Q: Which surface of the target does this nanobody cover?

A: It covers several strands and neighbouring loops of an Acinetobacter signal peptide-containing protein, where hydrophobic side chains lie among charged ones. All structures and binding effects described here are computed predictions rather than measurements.

Q: The target sequence is: MKSFLISGAFALSLFSTLANAEYYKVYIKRDDSNIYMDTQAKLIIKTKYCYEYIYGEEAILIYDKYSYSNQLIFKNGEKCDVDWIAVIQ

The starting nanobody is: QLQLVESGGGLVQAGGSLRLSCTASGSTSVMGWFRQGPGKEREFVAVIDVSDGSTYYVDSVKGRFTISRDNAKNTLYLQMNSLKSEDTAVYYCAARPPGNLDGVLYWGKGTRVTVSS

Computed backbone of the complex, before any changes:
């Protein structure tokens, strides 16, 4: 995992316990149903039943690789569950 | 350490078709295609979720490109139809192994596609 999960102004925490969700500022666009891509093409976020439209705007990714309750949070307050991510190096 | 080997690139006239292949050395949970055109950043083309077979595409290739996978051969395909000069790029296969929860993709060396007018 490289620079992509550190993009933006995040302070990255590497302590991956149940209490340590990671918060990432991401700049994303919706490329397909349930597919959100970072504008620099460095991260794919696959969501579940997510209908939010976004085109090059800021959102928050809450991600812990051991969690089943990861989320993508939009500026309007809507939240979508995250299925998986793929990091482009 | 997953290894990916692409093949099928070449020179093709606009309007033509080409099929890319990518063979993986081990199990994968997500596979996809990316491309990098001359002087451009690498861009997403298509991805397939191996667990349920669902597919996703960048808008510019929808209706022209089809991603698919042969589980028995552990091989990913990209069928490219109605090719345009804008599709000229090095095409990269990418994959994520199962259990690779940090999401890091493994990459092939790429295969070049040139679409001539």
């Amino acid at each position: 995992m490289k620079s992509f999960l550190i993009s933006g102004a995040f302070a990255l925490s590497l302590f991956s316990t149940l209490a340590n969700a990671e918060y990432y500022k991401v700049y994303i666009k919706r490329d397909d149903s349930n597919i959100y891509m970072d504008t620099q093409a460095k991260l794919i976020i696959k969501t579940k039943y997510c209908y939010e439209y976004i085109y090059g705007e800021e959102a928050i990714l809450i991600y812990d690789k051991y969690s089943y309750s990861n989320q993508l949070i939009f500026k309007n307050g809507e939240k979508c569950d995250v299925d998986w991510i793929a990091v482009i190096q | 350490q997953l290894q990916l080997v692409e093949s099928g690139g070449g020179l093709v006239q606009a309007g033509g078709s080409l099929r890319l292949s990518c063979t993986a050395s081990g199990s994968t949970s997500v596979m996809g295609w990316f491309r990098q055109g001359p002087g451009k950043e690498r861009e997403f083309v298509a991805v397939i979720d191996v667990s349920d077979g669902s597919t996703y595409y960048v808008d510019s290739v929808k209706g022209r490109f089809t991603i698919s996978r042969d589980n028995a051969k552990n091989t990913l395909y990209l069928q490219m139809n109605s090719l345009k000069s804008e599709d000229t790029a090095v095409y990269y296969c990418a994959a994520r192994p199962p259990g690779n929860l940090d999401g890091v993709l493994y990459w092939g060396k790429g295969t070049r596609v040139t679409v001539s007018s």

Numbering is sequential along each chain, with no antibody scheme. The first step edits the binder: R to W at position 96, L to V at position 101 and L to I at position 105. What happens?

A: R96 hydrogen-bonds to the backbone of target I85, L101 contacts target Y63 and K65, and L105 lies against target A86, V87 and I88. Predicted affinity decreases sharply, and no reliable pose emerges. The new shapes may fit this strand poorly, but no single edit can be blamed.

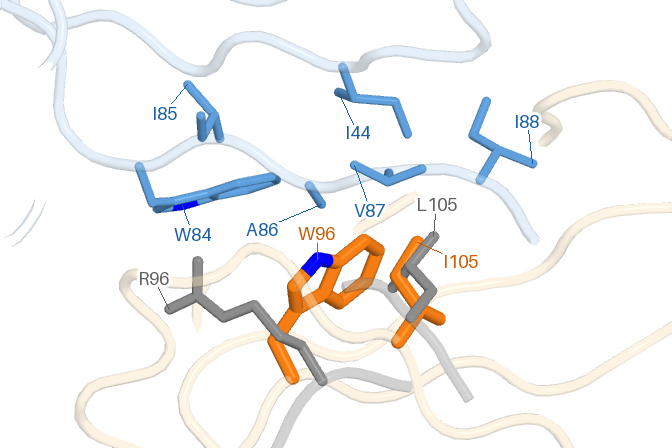
R to W at position 96 and L to I at position 105, with old side chains gray, new ones orange, and target residues including I85 and A86 blue. These views use one predicted model apiece and draw its polar contacts as dashes; the discussion ignores those that don't recur across predictions.

Q: What about V to W at position 30 with D to F at position 49?

A: V30 rests on target W84, while D49 hydrogen-bonds to it, close to the like-charged target D83. Predicted binding is far weaker, with no dependable placement. Two large rings may crowd the tryptophan.

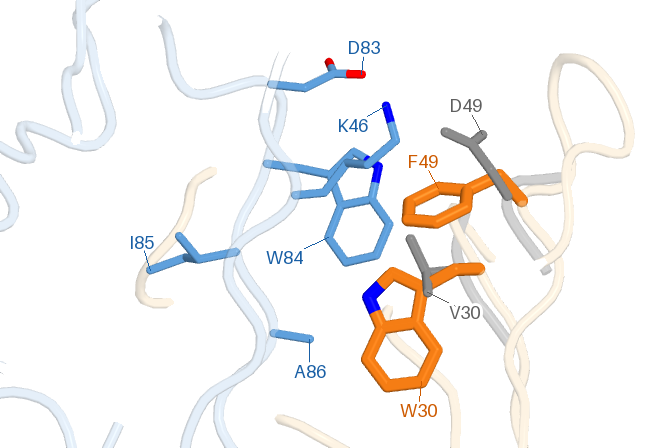
V to W at position 30 and D to F at position 49, overlaid on the earlier pose near target D83 and W84.

Q: And Y to R at position 56 with G to L at position 103?

A: Y56 lies against target D32, I35 and K46, and G103 makes a backbone hydrogen bond with target V87. By the model, this variant is less likely to bind. Its pose is uncertain, though losing the aromatic packing could contribute.

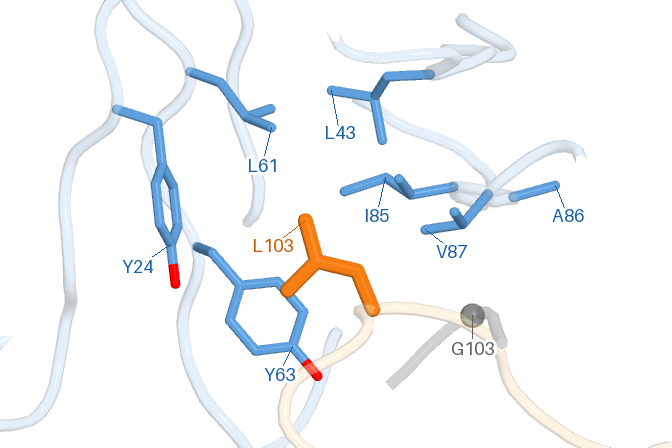
G to L at position 103, near target Y63, I85 and V87.

Q: Next come Y to H at position 56, L to Y at position 101 and V to I at position 104. How do they fare?

A: Y56 and L101 have the contacts just described, and V104 touches target Q89. Predicted affinity is essentially unchanged, so the starting design remains the incumbent, the best so far. H56 hydrogen-bonds to target D31 and D32, and Y101 adds target Y68. However, I104 has no steady partner, and binder L105 loses its backbone bond to target V87. Gains and losses may cancel.

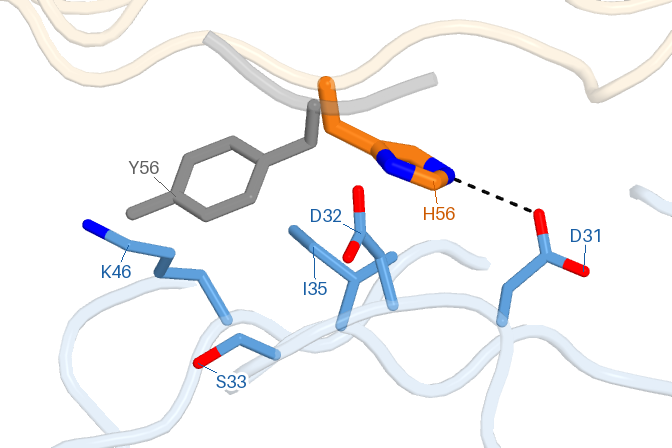
Y to H at position 56, near target D31, D32 and I35.

Q: What follows from T to V at position 55 and G to D at position 103?

A: T55 only grazes target D32, and G103 offers just its backbone bond. The modelled interface improves, making this the incumbent. D103 keeps that bond, hydrogen-bonds to target Y63 and meets target I85, although binder L101 loses its hold on target Y63 and K65. V55 still makes little contact, so the added side chain at 103 is the likelier cause, though it is not isolated.

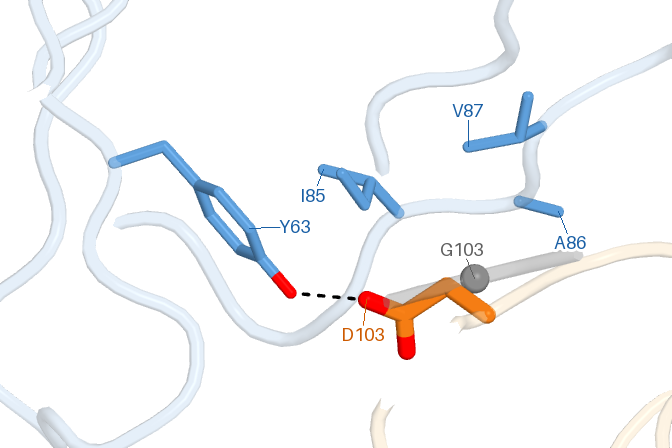
G to D at position 103, near target Y63, I85 and V87.

Q: On that incumbent, what about D to L at position 49, R to L at position 96 and D to T at position 103?

A: The old residues hydrogen-bond to target W84, I85 and Y63, respectively. Predicted binding becomes much weaker, without a trustworthy pose. Changing so many polar contacts together may cost more than new packing repays.

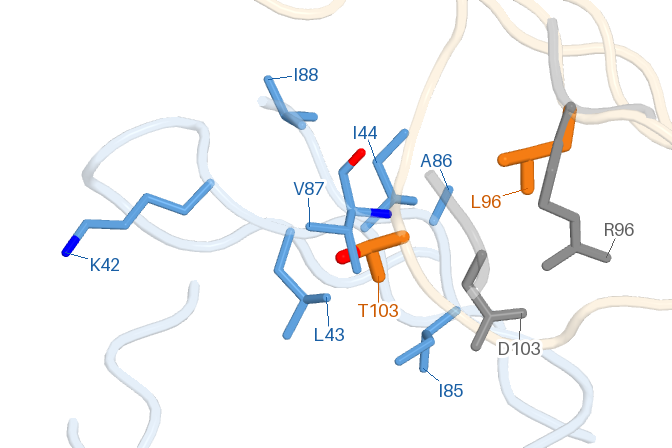
R to L at position 96 and D to T at position 103, overlaid on the earlier pose near target I85, A86 and V87.

Q: And V to M at position 30, S to G at position 51 and L to P at position 101?

A: V30 sits on target W84, S51 has no lasting contact, and L101 now just brushes target K65. Predicted affinity increases, and all three edits carry forward. M30 stays on W84, and P101 meets target Y66. The pose shifts, bringing binder V47 against target I35 and binder D49 against target K46, while binder Y56 leaves target D32. Glycine allows more backbone shapes and proline fewer, so reshaped loops may seat the binder better.

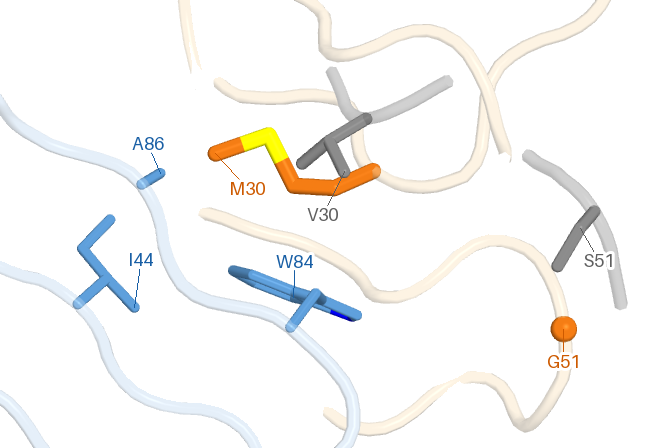
V to M at position 30 and S to G at position 51, with target I44, W84 and A86.

Q: How about V to L at position 47 with D to Y at position 49?

A: V47 touches target I35, and D49 now has a salt bridge to target K46 alongside its bond to target W84. The modelled interface deteriorates severely, leaving no clear pose. Tyrosine cannot supply the charge pairing, and both larger residues may crowd the site.

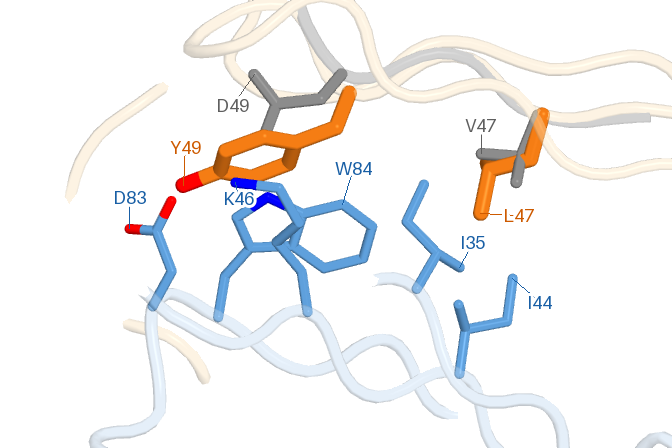
V to L at position 47 and D to Y at position 49, overlaid on the earlier pose near target I35 and K46.

Q: What do S to F at position 54 and V to Q at position 55 do?

A: S54 hydrogen-bonds to target N34 and touches target I35, while the V55 backbone bonds to target S33. The model finds binding far less likely and cannot place the variant reliably. Phenylalanine lacks serine's hydroxyl and may be too bulky beside this loop.

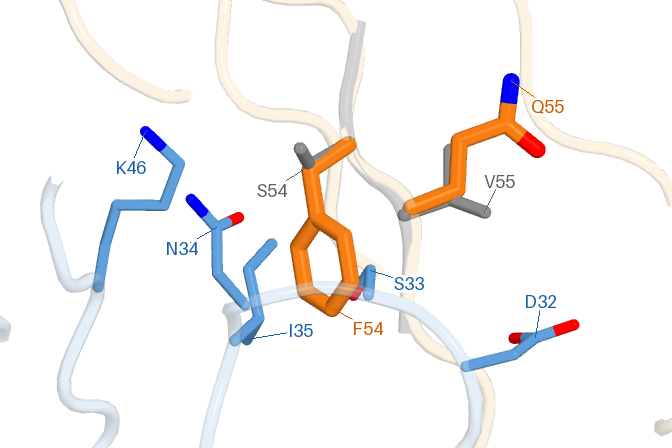
S to F at position 54 and V to Q at position 55, overlaid on the earlier pose near target S33 and N34.

Q: And D to N at position 49 with P to A at position 101?

A: D49 engages target K46 and W84, and P101 leans on target Y66. Predicted affinity decreases steeply, and the pose is unresolved. Asparagine keeps aspartate's size without its charge, suggesting that the salt bridge outweighs any repulsion from target D83. Losing proline's rigidity could also be responsible.

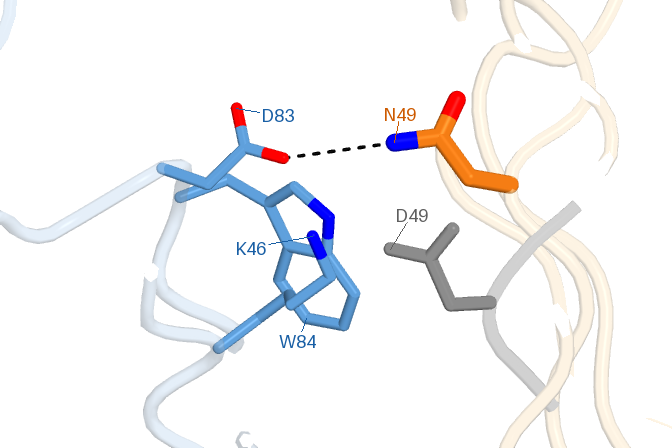
D to N at position 49, near target K46, D83 and W84.

Q: What comes of R to Y at position 96, D to I at position 103 and L to F at position 105?

A: R96 contacts target W84 and I85, D103 contacts target Y63 and I85, and L105 covers target A86. Predicted binding is much weaker, with no settled arrangement. Aromatic rings may be too large along this strand.

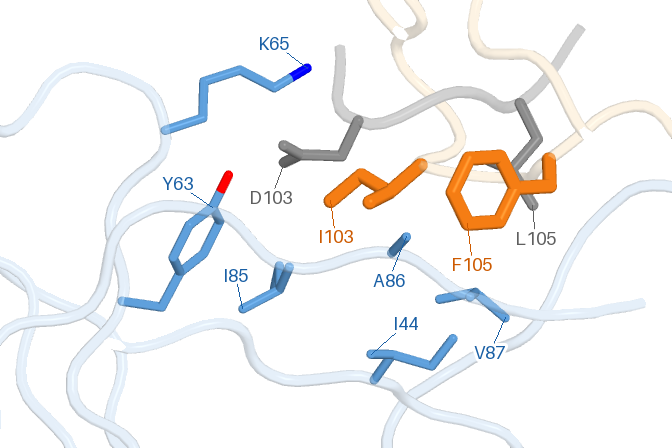
D to I at position 103 and L to F at position 105, near target Y63, I85 and A86.

Q: What about Y to R at position 56 and L to R at position 105?

A: Y56 now lies across target R30, I35 and M37, with L105 on target A86. The modelled interface deteriorates greatly, and no credible pose remains. Placing charges against largely nonpolar patches is probably costly.

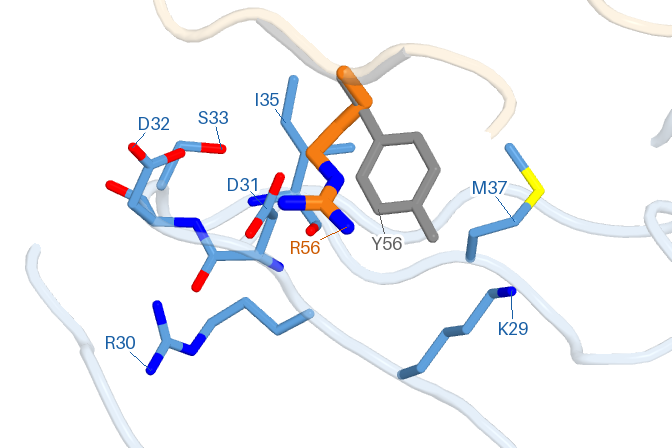
Y to R at position 56, overlaid on the earlier pose near target R30, I35 and M37.

Q: How does M to I at position 30 fare with D to W at position 49?

A: Both old residues contact target W84, and D49 also pairs with target K46. Binding is far less likely by the model, which offers no firm placement. Tryptophan's bulk and lack of charge are plausible causes, though the branched isoleucine may contribute.

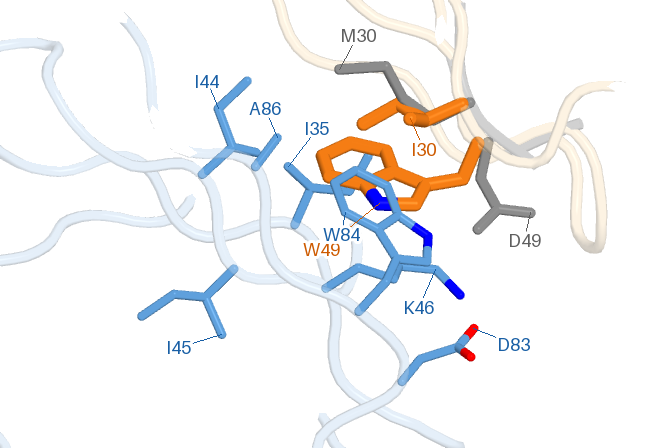
M to I at position 30 and D to W at position 49, overlaid on the earlier pose near target K46 and W84.

Q: And S to R at position 54 with Y to R at position 56?

A: Both old residues touch target I35, and S54 bonds to target N34. There is a large decrease in predicted affinity, with no reliable pose. Two long cations may repel each other and nearby target R30.

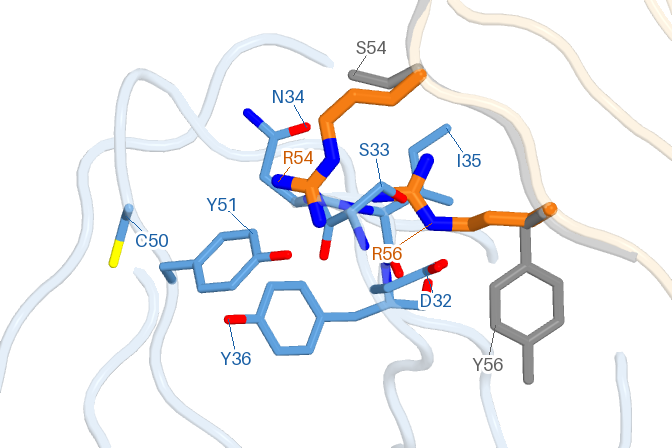
S to R at position 54 and Y to R at position 56, overlaid on the earlier pose near target N34 and I35.

Q: This step combines S to T at position 29, D to R at position 49 and D to L at position 103. What results?

A: S29 skims target W84, D49 pairs with target K46, and D103 bonds to target Y63. Predicted binding is far weaker and the placement uncertain. Reversing the charge beside K46 probably turns attraction into repulsion.

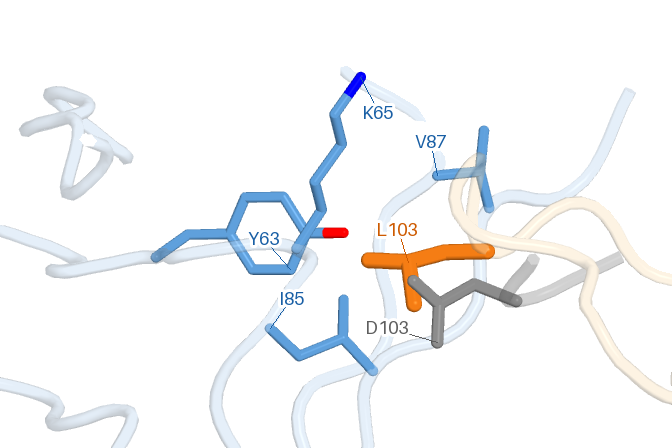
D to L at position 103, near target Y63, I85 and V87.

Q: What about S to M at position 54 and P to F at position 101?

A: S54 contacts target N34 and I35, and P101 rests on target Y66. The modelled interface deteriorates markedly, with no dependable pose. A lost hydrogen bond, extra bulk or a looser loop could each explain it.

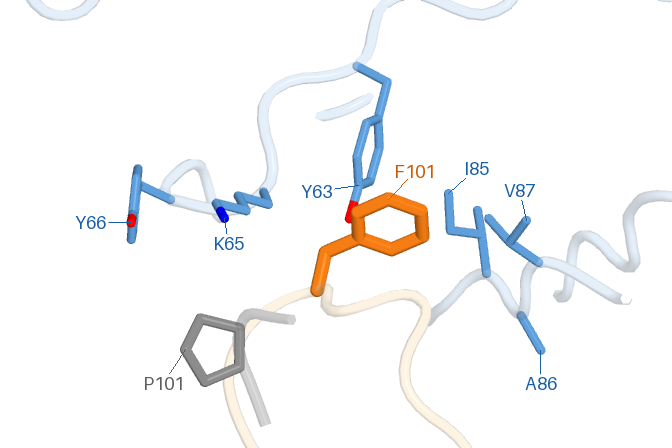
P to F at position 101, overlaid on the earlier pose near target Y63, K65 and Y66.

Q: And R to L at position 96 with D to P at position 103?

A: R96 lies on target W84 and bonds to the backbone of target I85. D103 bonds to target Y63 and touches I85. Predicted binding is stronger, and this becomes the incumbent. L96 nestles against target W84 and A86, while P103 meets target Y63, I85 and V87 and bonds backbone to backbone with V87. Compact nonpolar packing seems to repay the lost polar bonds. L96 also appears in an earlier, much weaker prediction, so its effect may depend on the accompanying residues or the shifted pose.

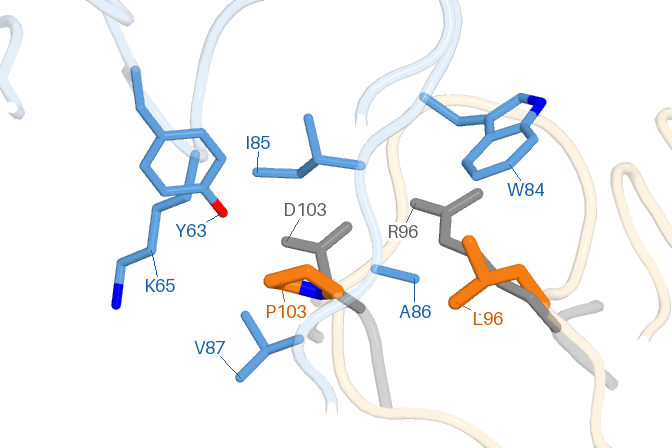
R to L at position 96 and D to P at position 103, near target Y63, W84, A86 and V87.

Q: From there, what do N to Q at position 100 and L to Y at position 105 do?

A: N100 bonds to the backbone of target S67 and touches target Y68, and L105 covers target A86. Predicted affinity decreases greatly, leaving the pose undefined. Glutamine may overreach the hydrogen bond, and tyrosine may not fit leucine's space.

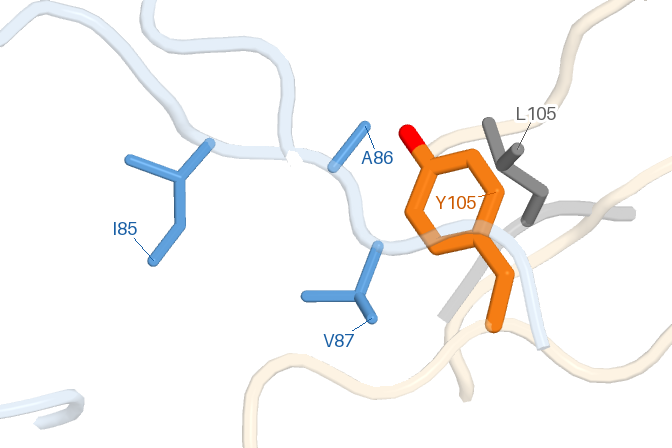
L to Y at position 105, near target I85, A86 and V87.

Q: How about V to L at position 55 and Y to I at position 56?

A: The V55 backbone bonds to target S33, and Y56 spans target R30, I35 and M37. Predicted binding is weaker. L55 keeps the bond, but I56 reaches only I35. Binder F44 and V47 also lose contact with target I44 and I35, respectively. Isoleucine probably covers too little of this patch.

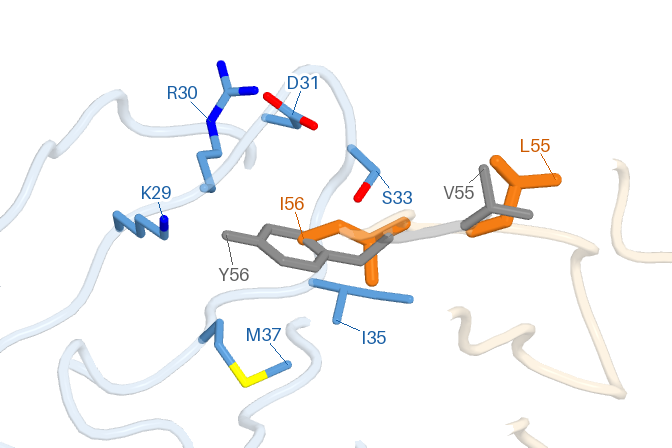
V to L at position 55 and Y to I at position 56, near target R30, S33, I35 and M37.

Q: Which design is best overall?

A: The incumbent carrying M30, G51, V55, L96, P101 and P103. Its predicted binding is far stronger than the starting design's, with moderate confidence in the modelled interface. Its sequence is: QLQLVESGGGLVQAGGSLRLSCTASGSTSMMGWFRQGPGKEREFVAVIDVGDGSVYYVDSVKGRFTISRDNAKNTLYLQMNSLKSEDTAVYYCAALPPGNPDPVLYWGKGTRVTVSS

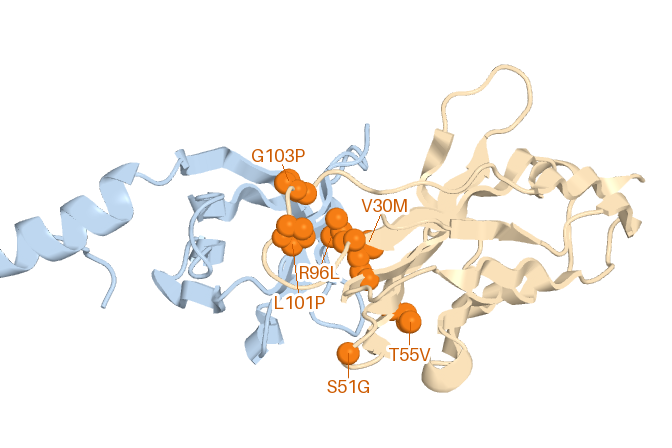
The whole final complex, with the target pale blue, the binder pale orange and side chains differing from the start as orange spheres.

Q: What does this target want from a binder?

A: The predictions favor nonpolar packing along the target strand from W84 to V87, supplied by binder M30, L96, P103 and L105, with a backbone hydrogen bond to V87. They also favor binder F44, V47 and an aromatic residue at 56 over target I35, M37 and I44. Around these patches, binder D49 and D52 pair with target K46, a small polar S54 bonds to target N34, and N100 bonds to target S67.

They disfavor replacing binder D49 or L105, enlarging S54, or putting arginine at 56. Every step combines edits, so these preferences for single positions remain inferences.